User: A tyrosine on one helix of my target, a YbjN domain-containing protein from Butyricicoccus, sits against the sheet of a 79-residue minibinder. How do the two fit together?

Target: MLSREKLEAYLEKEDIEYHLDEEDPDRILVVFQTKALSNVSLDITILNSRTVLFLSRLPLSVPPEHRAAVCEYITRVNYGVVLGGFEMNLDEGDVNYKIVGALGRENEIDREAFCRLLYLGNSMLDKYAPGILAILYGGKTAAEAYQSFTKSNN

Starting binder: DETYTITVSKKRDSNGDPYLTVTATRHRDGNPEVIGTLIIVFDSDGRVIASLFYSDDDDDDDDDDVIDILVDVFDYFLR

Modelled complex:
């Protein structure tokens, strides 16, 4: 029973402001903040009756000269990730955290499951975007950024 | 016997996004060492879109006053 109306109800219960995309009503738009990022755009898209996509977008494009280093950094980060992952469009510099919710026979996502996926991308950007910023603007290599901004977990 | 410099640099990245870098450098016996770095990135409308503050390992109490200046600047931009 995956439906846009059900996801809207979950967002409203969380007191989260959202908008429907003008051209695709199955695409819900939310803006979050993290410590390092003022505007993280989250797209929640119902792809079909059993598939929901959560795409959290970095609010800046990685400049061409830094794409190789950011690619290495997110590859290092992704190796330890269990659910979802970072991705980059190498031609445009867009970086996203992508989560796909694949539903079973009941085509159902309860509110607790939805909320866990809803906040995960924001949490991942909050934790790992500092390393990206350090590469882009702080003169760090991918290895230095990974060591400095991700080691607190172990 | 120690001096400190604060360096402010305003630049654009190759995508044209303006950013501000503020570094605090400690000079001890002629040996410079960066002790803190603040980065603030703006969109074309002048809104802050990203920010990062970090400090190097600090074992000197005098550094704390200089680092506090960077923290105050960071807090000002985040409001």
């Amino acid at each position: 029973m995956l439906s846009r109306e059900k996801l809207e109800a979950y967002l409203e219960k969380e007191d989260i402001e959202y908008h429907l995309d003008e051209e695709d009503p199955d695409r819900i738009l939310v803006v979050f903040q993290t410590k390092a990022l003022s505007n993280v755009s989250l797209d929640i898209t119902i792809l079909n009756s059993r598939t929901v996509l959560f795409l959290s977008r970095l609010p800046l494009s990685v400049p061409p000269e830094h794409r190789a280093a950011v690619c290495e950094y997110i590859t290092r980060v992704n190796y330890g990730v269990v659910l979802g992952g970072f991705e980059m469009n190498l031609d445009e510099g867009d970086v996203n955290y992508k989560i796909v919710g694949a539903l079973g026979r009941e085509n159902e996502i309860d509110r607790e499951a939805f909320c866990r996926l809803l906040y995960l991308g924001n949490s991942m950007l909050d934790k790992y975007a500092p390393g990206i910023l350090a590469i882009l603007y702080g003169g760090k290599t991918a290895a230095e950024a990974y060591q400095s901004f991700t080691k607190s977990n172990n | 016997d120690e001096t400190y410099t604060i360096t402010v640099s305003k630049k654009r990245d190759s995508n044209g996004d303006p950013y501000l870098t503020v570094t605090a450098t400690r000079h001890r016996d002629g040996n410079p060492e960066v002790i803190g770095t603040l980065i603030i990135v703006f969109d074309s409308d002048g809104r802050v879109i990203a920010s990062l503050f970090y400090s190097d390992d600090d074992d000197d109490d005098d550094d704390d006053d200089v680092i506090d200046i960077l923290v105050d600047v960071f807090d000002y931009f985040l409001r």

Reply: All structures and binding effects here are inferred by computation rather than measured. That tyrosine, target Tyr137, touches binder Asp13, Tyr19, Ile39 and Val41, and hydrogen-bonds to Asp13. In a binder loop, Ser14 bonds to target Glu65, and Asn15 to the backbone of target Ser61.

The binder's fourth strand pairs backbone to backbone with a target loop, Ile49 with Ser38 and Ser51 with Ala36. Along that strand, Ala50 meets target Leu133, Leu52 covers target Pro130, Leu133, Ala134 and Phe149, and Tyr54 lies against target Lys140 and Phe149. Each candidate is compared with the parent sequence, the best design so far.

User: Explain what Val41Gln + Ile49Thr + Tyr54Phe does to binding.

Reply: It is predicted to impair binding severely, and no reliable complex emerges. Val41 against target Tyr137 and Ile49 against target Leu60 both become polar, which may weaken hydrophobic packing, while Tyr54 loses its hydroxyl. No single swap can be blamed.

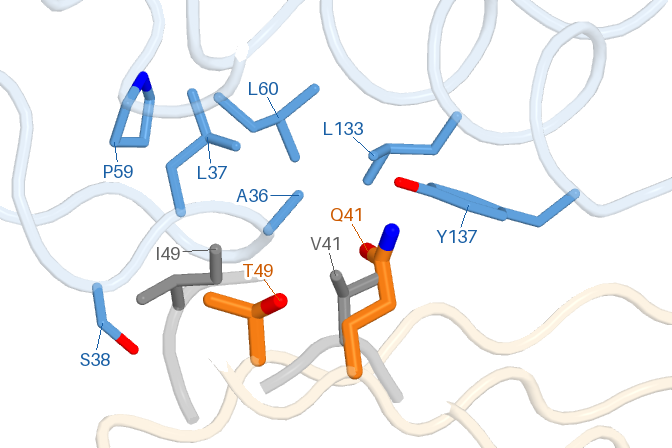
Ile49Thr and Val41Gln are laid onto the parent's pose near target Ser38, Leu60 and Tyr137, with old side chains gray, new ones orange and target residues blue. Each close-up shows one of several predicted models, with close polar atoms joined by dashes; the text counts only contacts that most of the models share.

User: Does Tyr54Arg make a better or a worse binder?

Reply: A worse one, by prediction. Arginine touches and hydrogen-bonds to target Ser148 but gives up Lys140 and Phe149. An aromatic ring probably suits that phenylalanine and lysine better than another positive charge does.

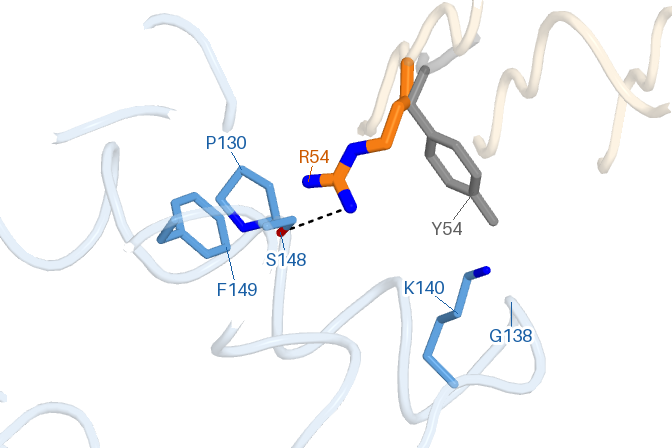
Tyr54Arg is shown with target Lys140, Ser148 and Phe149.

User: Does Asp17Met + Tyr19Phe + Ala50Ile compromise binding relative to the parent sequence?

Reply: Yes, it is expected to. In the second strand, Met17 grazes target Tyr137 and Phe19 still rests on it. Ile50 keeps target Leu133 and adds Leu37, Pro59 and Leu60, while binder Ile49 gains a backbone bond to target Ser38. These added contacts leave the decline unexplained.

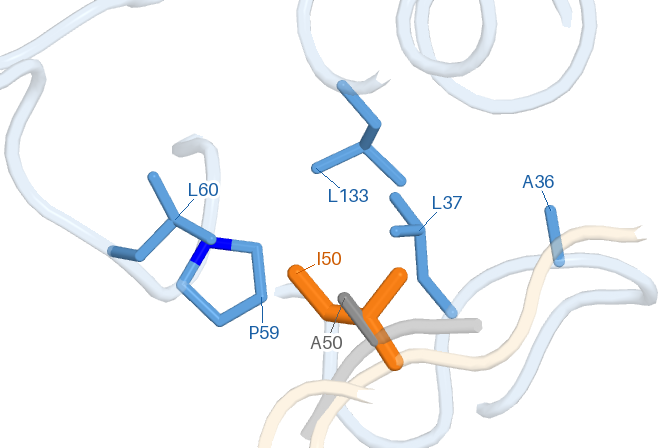
Ala50Ile is shown with target Leu37, Pro59, Leu60 and Leu133.

User: I'm worried Tyr19Ile + Thr21Tyr + Val48Gln might wreck binding. Should I be?

Reply: Yes, binding is predicted to worsen greatly. Ile19 still touches target Tyr137, Tyr21 bonds to its backbone, and Gln48 keeps the backbone bond to target Ser38. However, binder Asp13 loses its hold on Tyr137 and Pro63, suggesting that reshaping the second strand disturbs its neighbor.

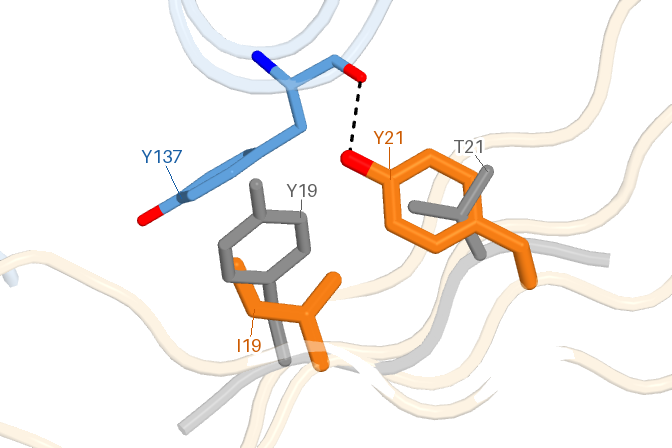
Tyr19Ile and Thr21Tyr are shown with target Tyr137.

User: What does Ala50Met + Leu52Tyr + Tyr54Glu do to binding?

Reply: It sharply impairs predicted binding, and the binder cannot be placed with confidence. Larger side chains may crowd target Leu133, and glutamate removes the ring beside target Phe149, but these effects cannot be separated.

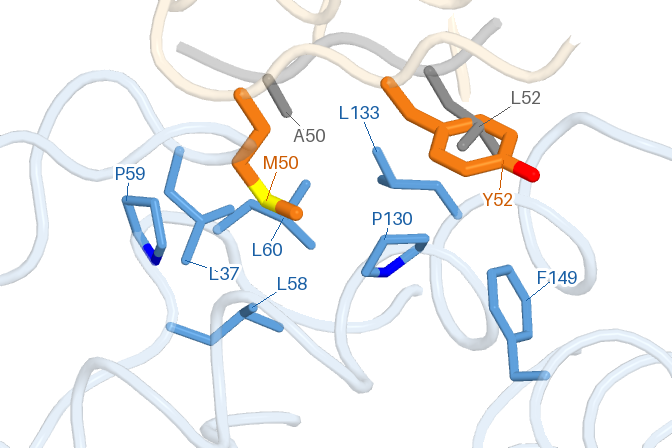
Ala50Met and Leu52Tyr are shown with target Leu60, Pro130, Leu133 and Phe149.

User: Is the binder better or worse with Asp13Tyr + Ile49Leu + Leu52Val?

Reply: Worse, as modelled. Tyr13 reaches target Leu136 and bonds to His66 instead of Tyr137. Leu49 adds target Pro59, and Val52 cedes target Ala134 to binder Tyr54. Meanwhile, binder Asn15 loses target Ser61 and Pro63, which may outweigh the gains.

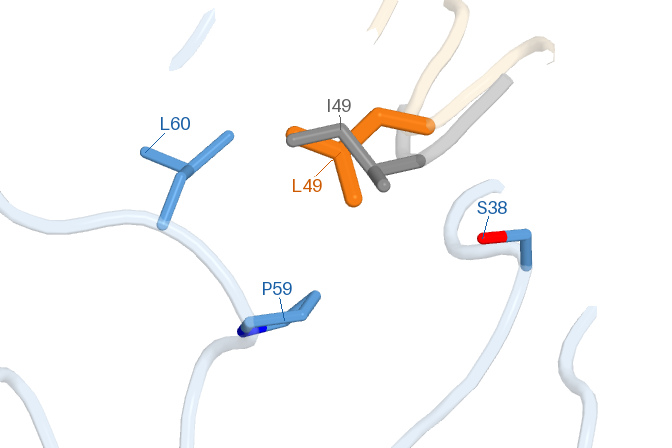
Ile49Leu is shown with target Ser38, Pro59 and Leu60.

User: Does Asn15Asp compromise binding?

Reply: Yes, the predicted loss is large. Asn15 bonds to the backbone of target Ser61 and rests on Pro63, whereas aspartate only brushes Ser61. Binder Asp13 loses Pro63 too. The two side chains are similar in size, so the likely cause is the lost amide hydrogen-bond donor or the added charge.

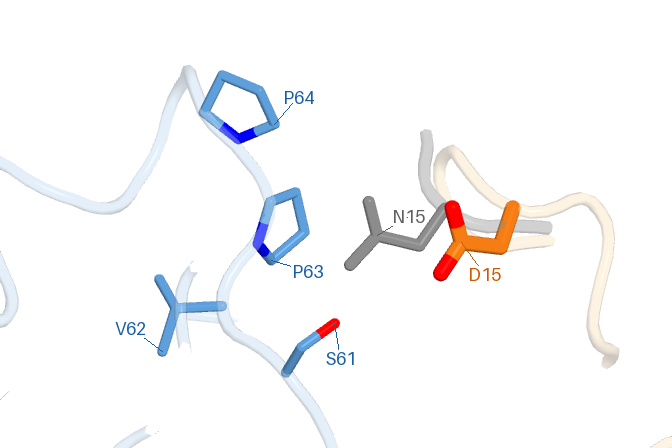
Asn15Asp is shown with target Ser61, Val62, Pro63 and Pro64.

User: Should I worry about Val48Ala + Ala50Ser + Tyr54Lys?

Reply: Yes, computed binding is far worse, with no dependable pose. Serine brings a hydroxyl to the position facing greasy target Leu133, and lysine replaces the ring beside target Lys140. Either could hurt, as could trimming Val48, whose backbone bonds to target Ser38.

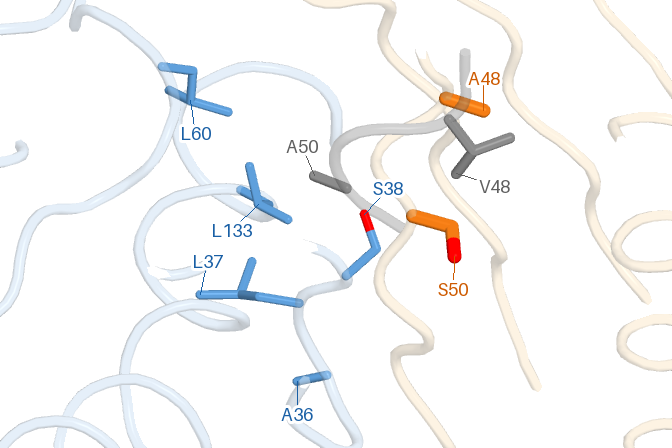
Ala50Ser and Val48Ala are shown with target Ala36, Ser38, Leu60 and Leu133.

User: Explain the effect of Ser14Gly + Tyr19Gln + Val41Ser.

Reply: It is expected to impair binding badly, and the binder's placement becomes uncertain. Glycine has no hydroxyl to offer target Glu65, and the other swaps put polar groups where a ring and a valine meet target Tyr137. Both losses plausibly contribute.

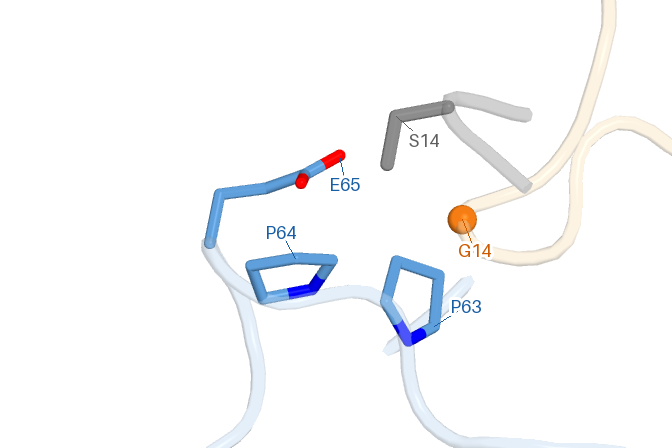
Ser14Gly is laid onto the parent's pose near target Pro63, Pro64 and Glu65.

User: Does Leu52Thr give a better or a worse binder?

Reply: A better binder, by prediction, and it becomes the parent sequence. Threonine keeps target Pro130 and Leu133 but releases Ala134 and Phe149. Binder Tyr54 now reaches Ala134, Ile39 reaches Leu133, and Ile49 gains a backbone bond to target Ser38. A smaller, strand-favoring residue may let the sheet settle closer. The similarly shaped valine appears only alongside other swaps, so that candidate's decline does not test the idea.

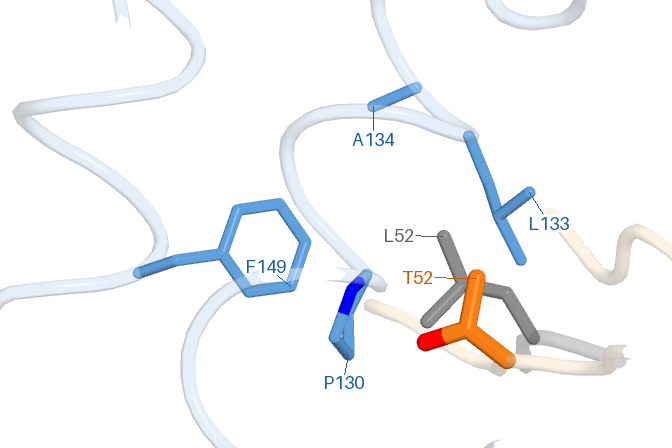
Leu52Thr is shown with target Pro130, Leu133, Ala134 and Phe149.

User: Does Val8Glu + Asp17Arg + Asp57Glu compromise binding relative to that parent?

Reply: No, it is a predicted improvement, and all three swaps carry forward. Position 8 in the first strand and position 57 in a loop have no stable target contact before or after. Arg17 newly skims target Pro59, Leu60 and Tyr137, too lightly to explain the gain.

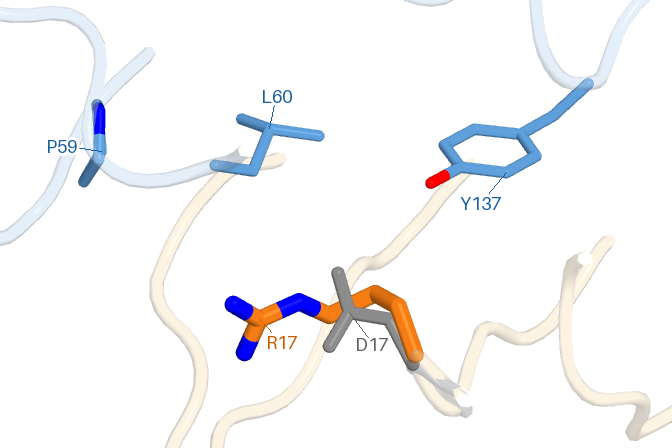
Asp17Arg is shown with target Pro59, Leu60 and Tyr137.

User: I'm worried about Asn15Glu + Tyr19Lys + Glu57Arg. Should I be?

Reply: Yes, binding is predicted to fall steeply. Glu15 touches target Pro63 but lacks the Ser61 bond, and binder Asp13 loses Pro63. Lys19 still meets target Tyr137, Arg17 gains target Leu60, and Arg57 makes no lasting contact. The echo of Asn15Asp suggests that an acid suits position 15 poorly, though it is not isolated here.

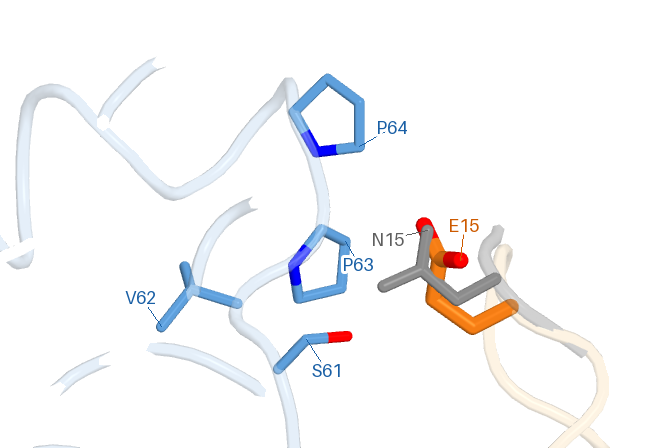
Asn15Glu is shown with target Ser61, Val62, Pro63 and Pro64.

User: What does Leu38Ala + Val48Ile + Tyr76Arg do?

Reply: It leaves predicted binding about unchanged, so the parent stays. Position 38 in the third strand and position 76 in the helix make no stable target contact. Position 48 bonds to target Ser38 through its backbone, which isoleucine preserves.

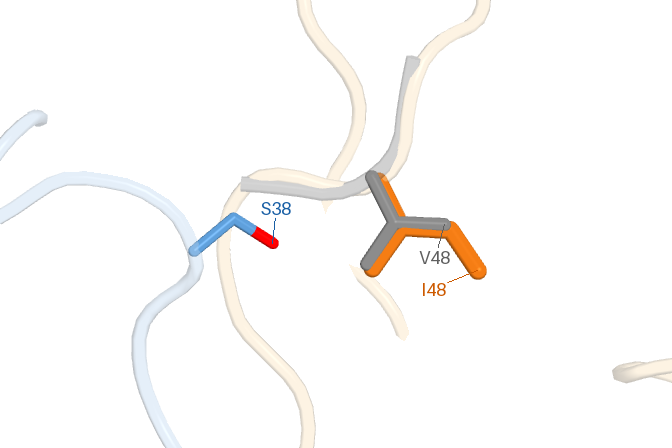
Val48Ile is shown with target Ser38.

User: Is Pro32Ala better or worse?

Reply: Neither; modelled binding stays comparable, and the swap is not kept. Neither residue engages the target from this third-strand position.

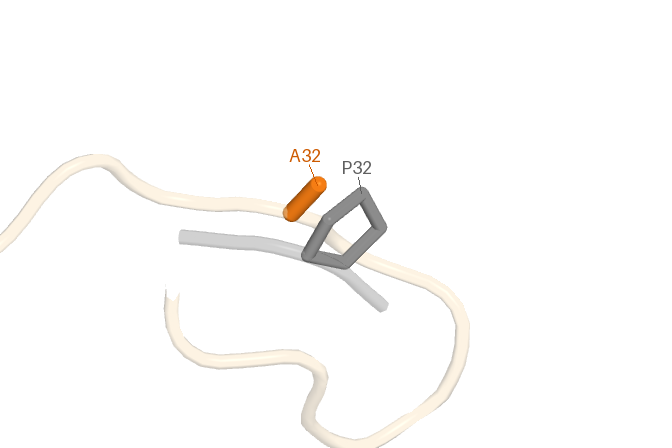
Pro32Ala is shown with no target residue close enough to draw.

User: Does Thr21Ser + Ile39Thr + Ala50Leu compromise binding?

Reply: Yes, heavily in the prediction, which yields no trustworthy complex. In the parent, Thr21 only grazes target Tyr137, but Ile39 spans Leu133 and Tyr137. Threonine may weaken that hydrophobic bridge, and Leu50 may be too bulky beside Leu133.

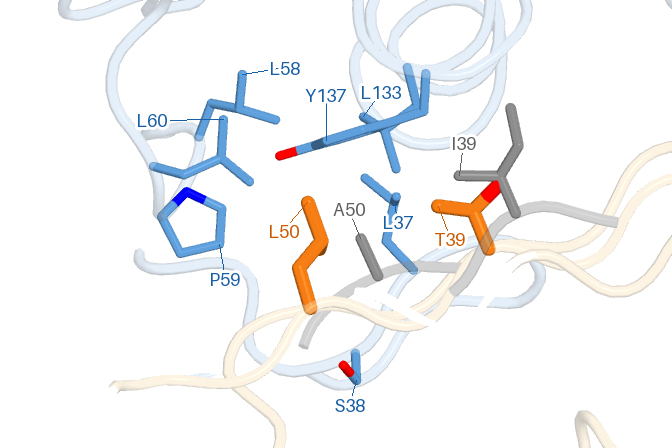
Ala50Leu and Ile39Thr are shown with target Leu37, Leu60, Leu133 and Tyr137.

User: Should I worry that Val34Lys + Val48Ile + Tyr76Arg might wreck binding?

Reply: No, it is expected to enhance binding, and this candidate becomes the parent sequence. Ile48 keeps the backbone bond to target Ser38, while third-strand Lys34 and helical Arg76 have no steady partner on the target, so contacts do not explain the gain. The earlier candidate with Leu38Ala in place of Val34Lys is neutral, suggesting that either Lys34 helps or Ala38 cancels a benefit of the shared swaps.

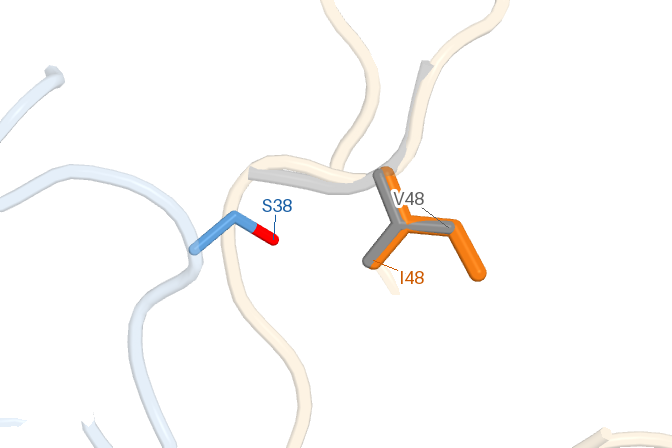
Val48Ile is shown beside target Ser38.

User: Explain what Thr21Leu + Ser44Lys + Ser51Asn does.

Reply: It leaves computed binding much the same and is not carried forward. Leu21 only brushes target Tyr137, as threonine does, and loop position 44 stays unengaged. Asn51 keeps the pairing with target Ala36 and adds a bond to the Lys35 backbone, with no evident net benefit.

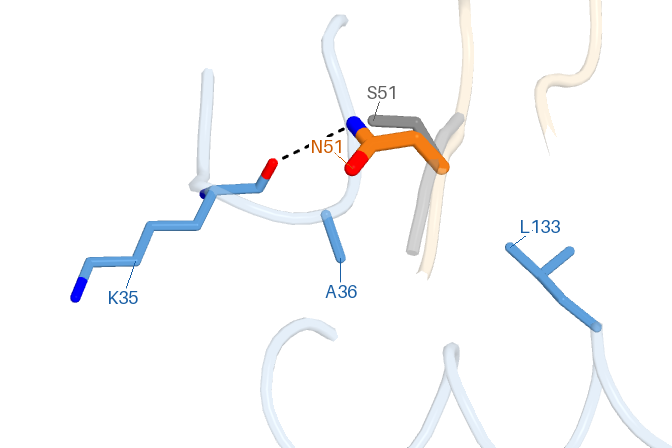
Ser51Asn is shown with target Lys35, Ala36 and Leu133.

User: Does Asn31Lys make the binder better or worse?

Reply: Neither; predicted binding is comparable, so the parent stands. This third-strand position has no stable target contact with either side chain.

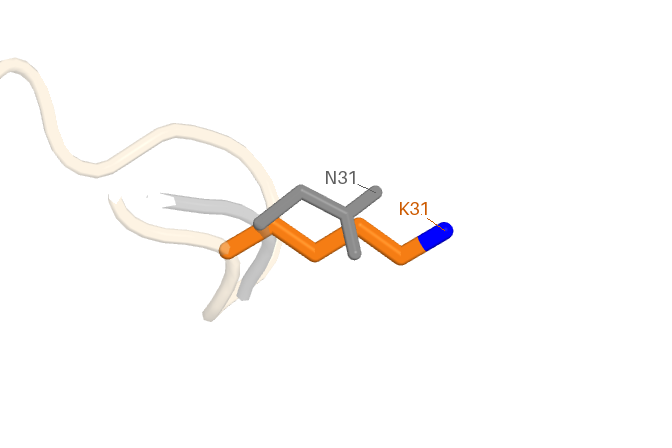
Asn31Lys is shown with no target residue near enough to draw.

User: Which design is best overall, and what does this target want?

Reply: The best carries Val8Glu + Asp17Arg + Val34Lys + Val48Ile + Leu52Thr + Asp57Glu + Tyr76Arg and is predicted to bind far better than the start. Its confidently modelled interface includes salt bridges from binder Asp56 to target Lys140 and from binder Asp60 to target Lys151.

Final binder: DETYTITESKKRDSNGRPYLTVTATRHRDGNPEKIGTLIIVFDSDGRIIASTFYSDEDDDDDDDDVIDILVDVFDRFLR

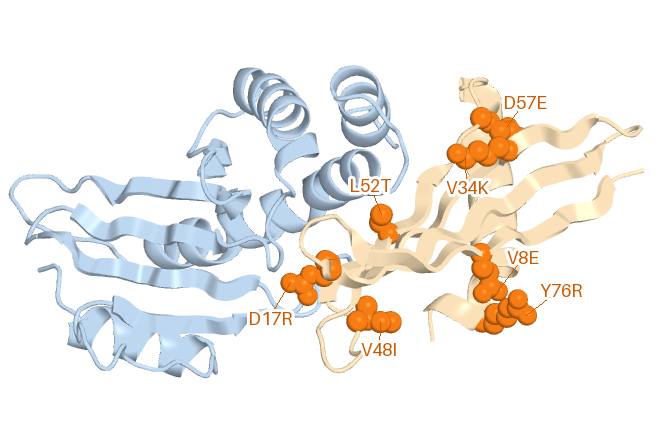
The final complex is shown with the target pale blue, the binder pale orange and side chains that differ from the start as orange spheres.

The predictions favor surrounding target Tyr137 with a hydrogen-bonding Asp13, an aromatic Tyr19 and hydrophobic Ile39 and Val41, though the evidence for each comes from combined swaps. In the binder's loop, they favor a neutral amide at 15 for target Ser61, with Ser14 bonding to target Glu65.

They also favor keeping the backbone pairing of binder positions 49 and 51 with target Ser38 and Ala36, a small alanine at 50, a compact threonine at 52 over target Pro130 and Leu133, and tyrosine at 54 against target Lys140 and Phe149. Single swaps support the choices at 15, 52 and 54 most directly.

They disfavor an acid at 15, a charge at 54 and, less certainly, bulk at 50 or polar replacements at 19, 39 and 41. Extra contacts alone do not ensure better predicted binding, especially when binder Asp13 or Asn15 loses its hold.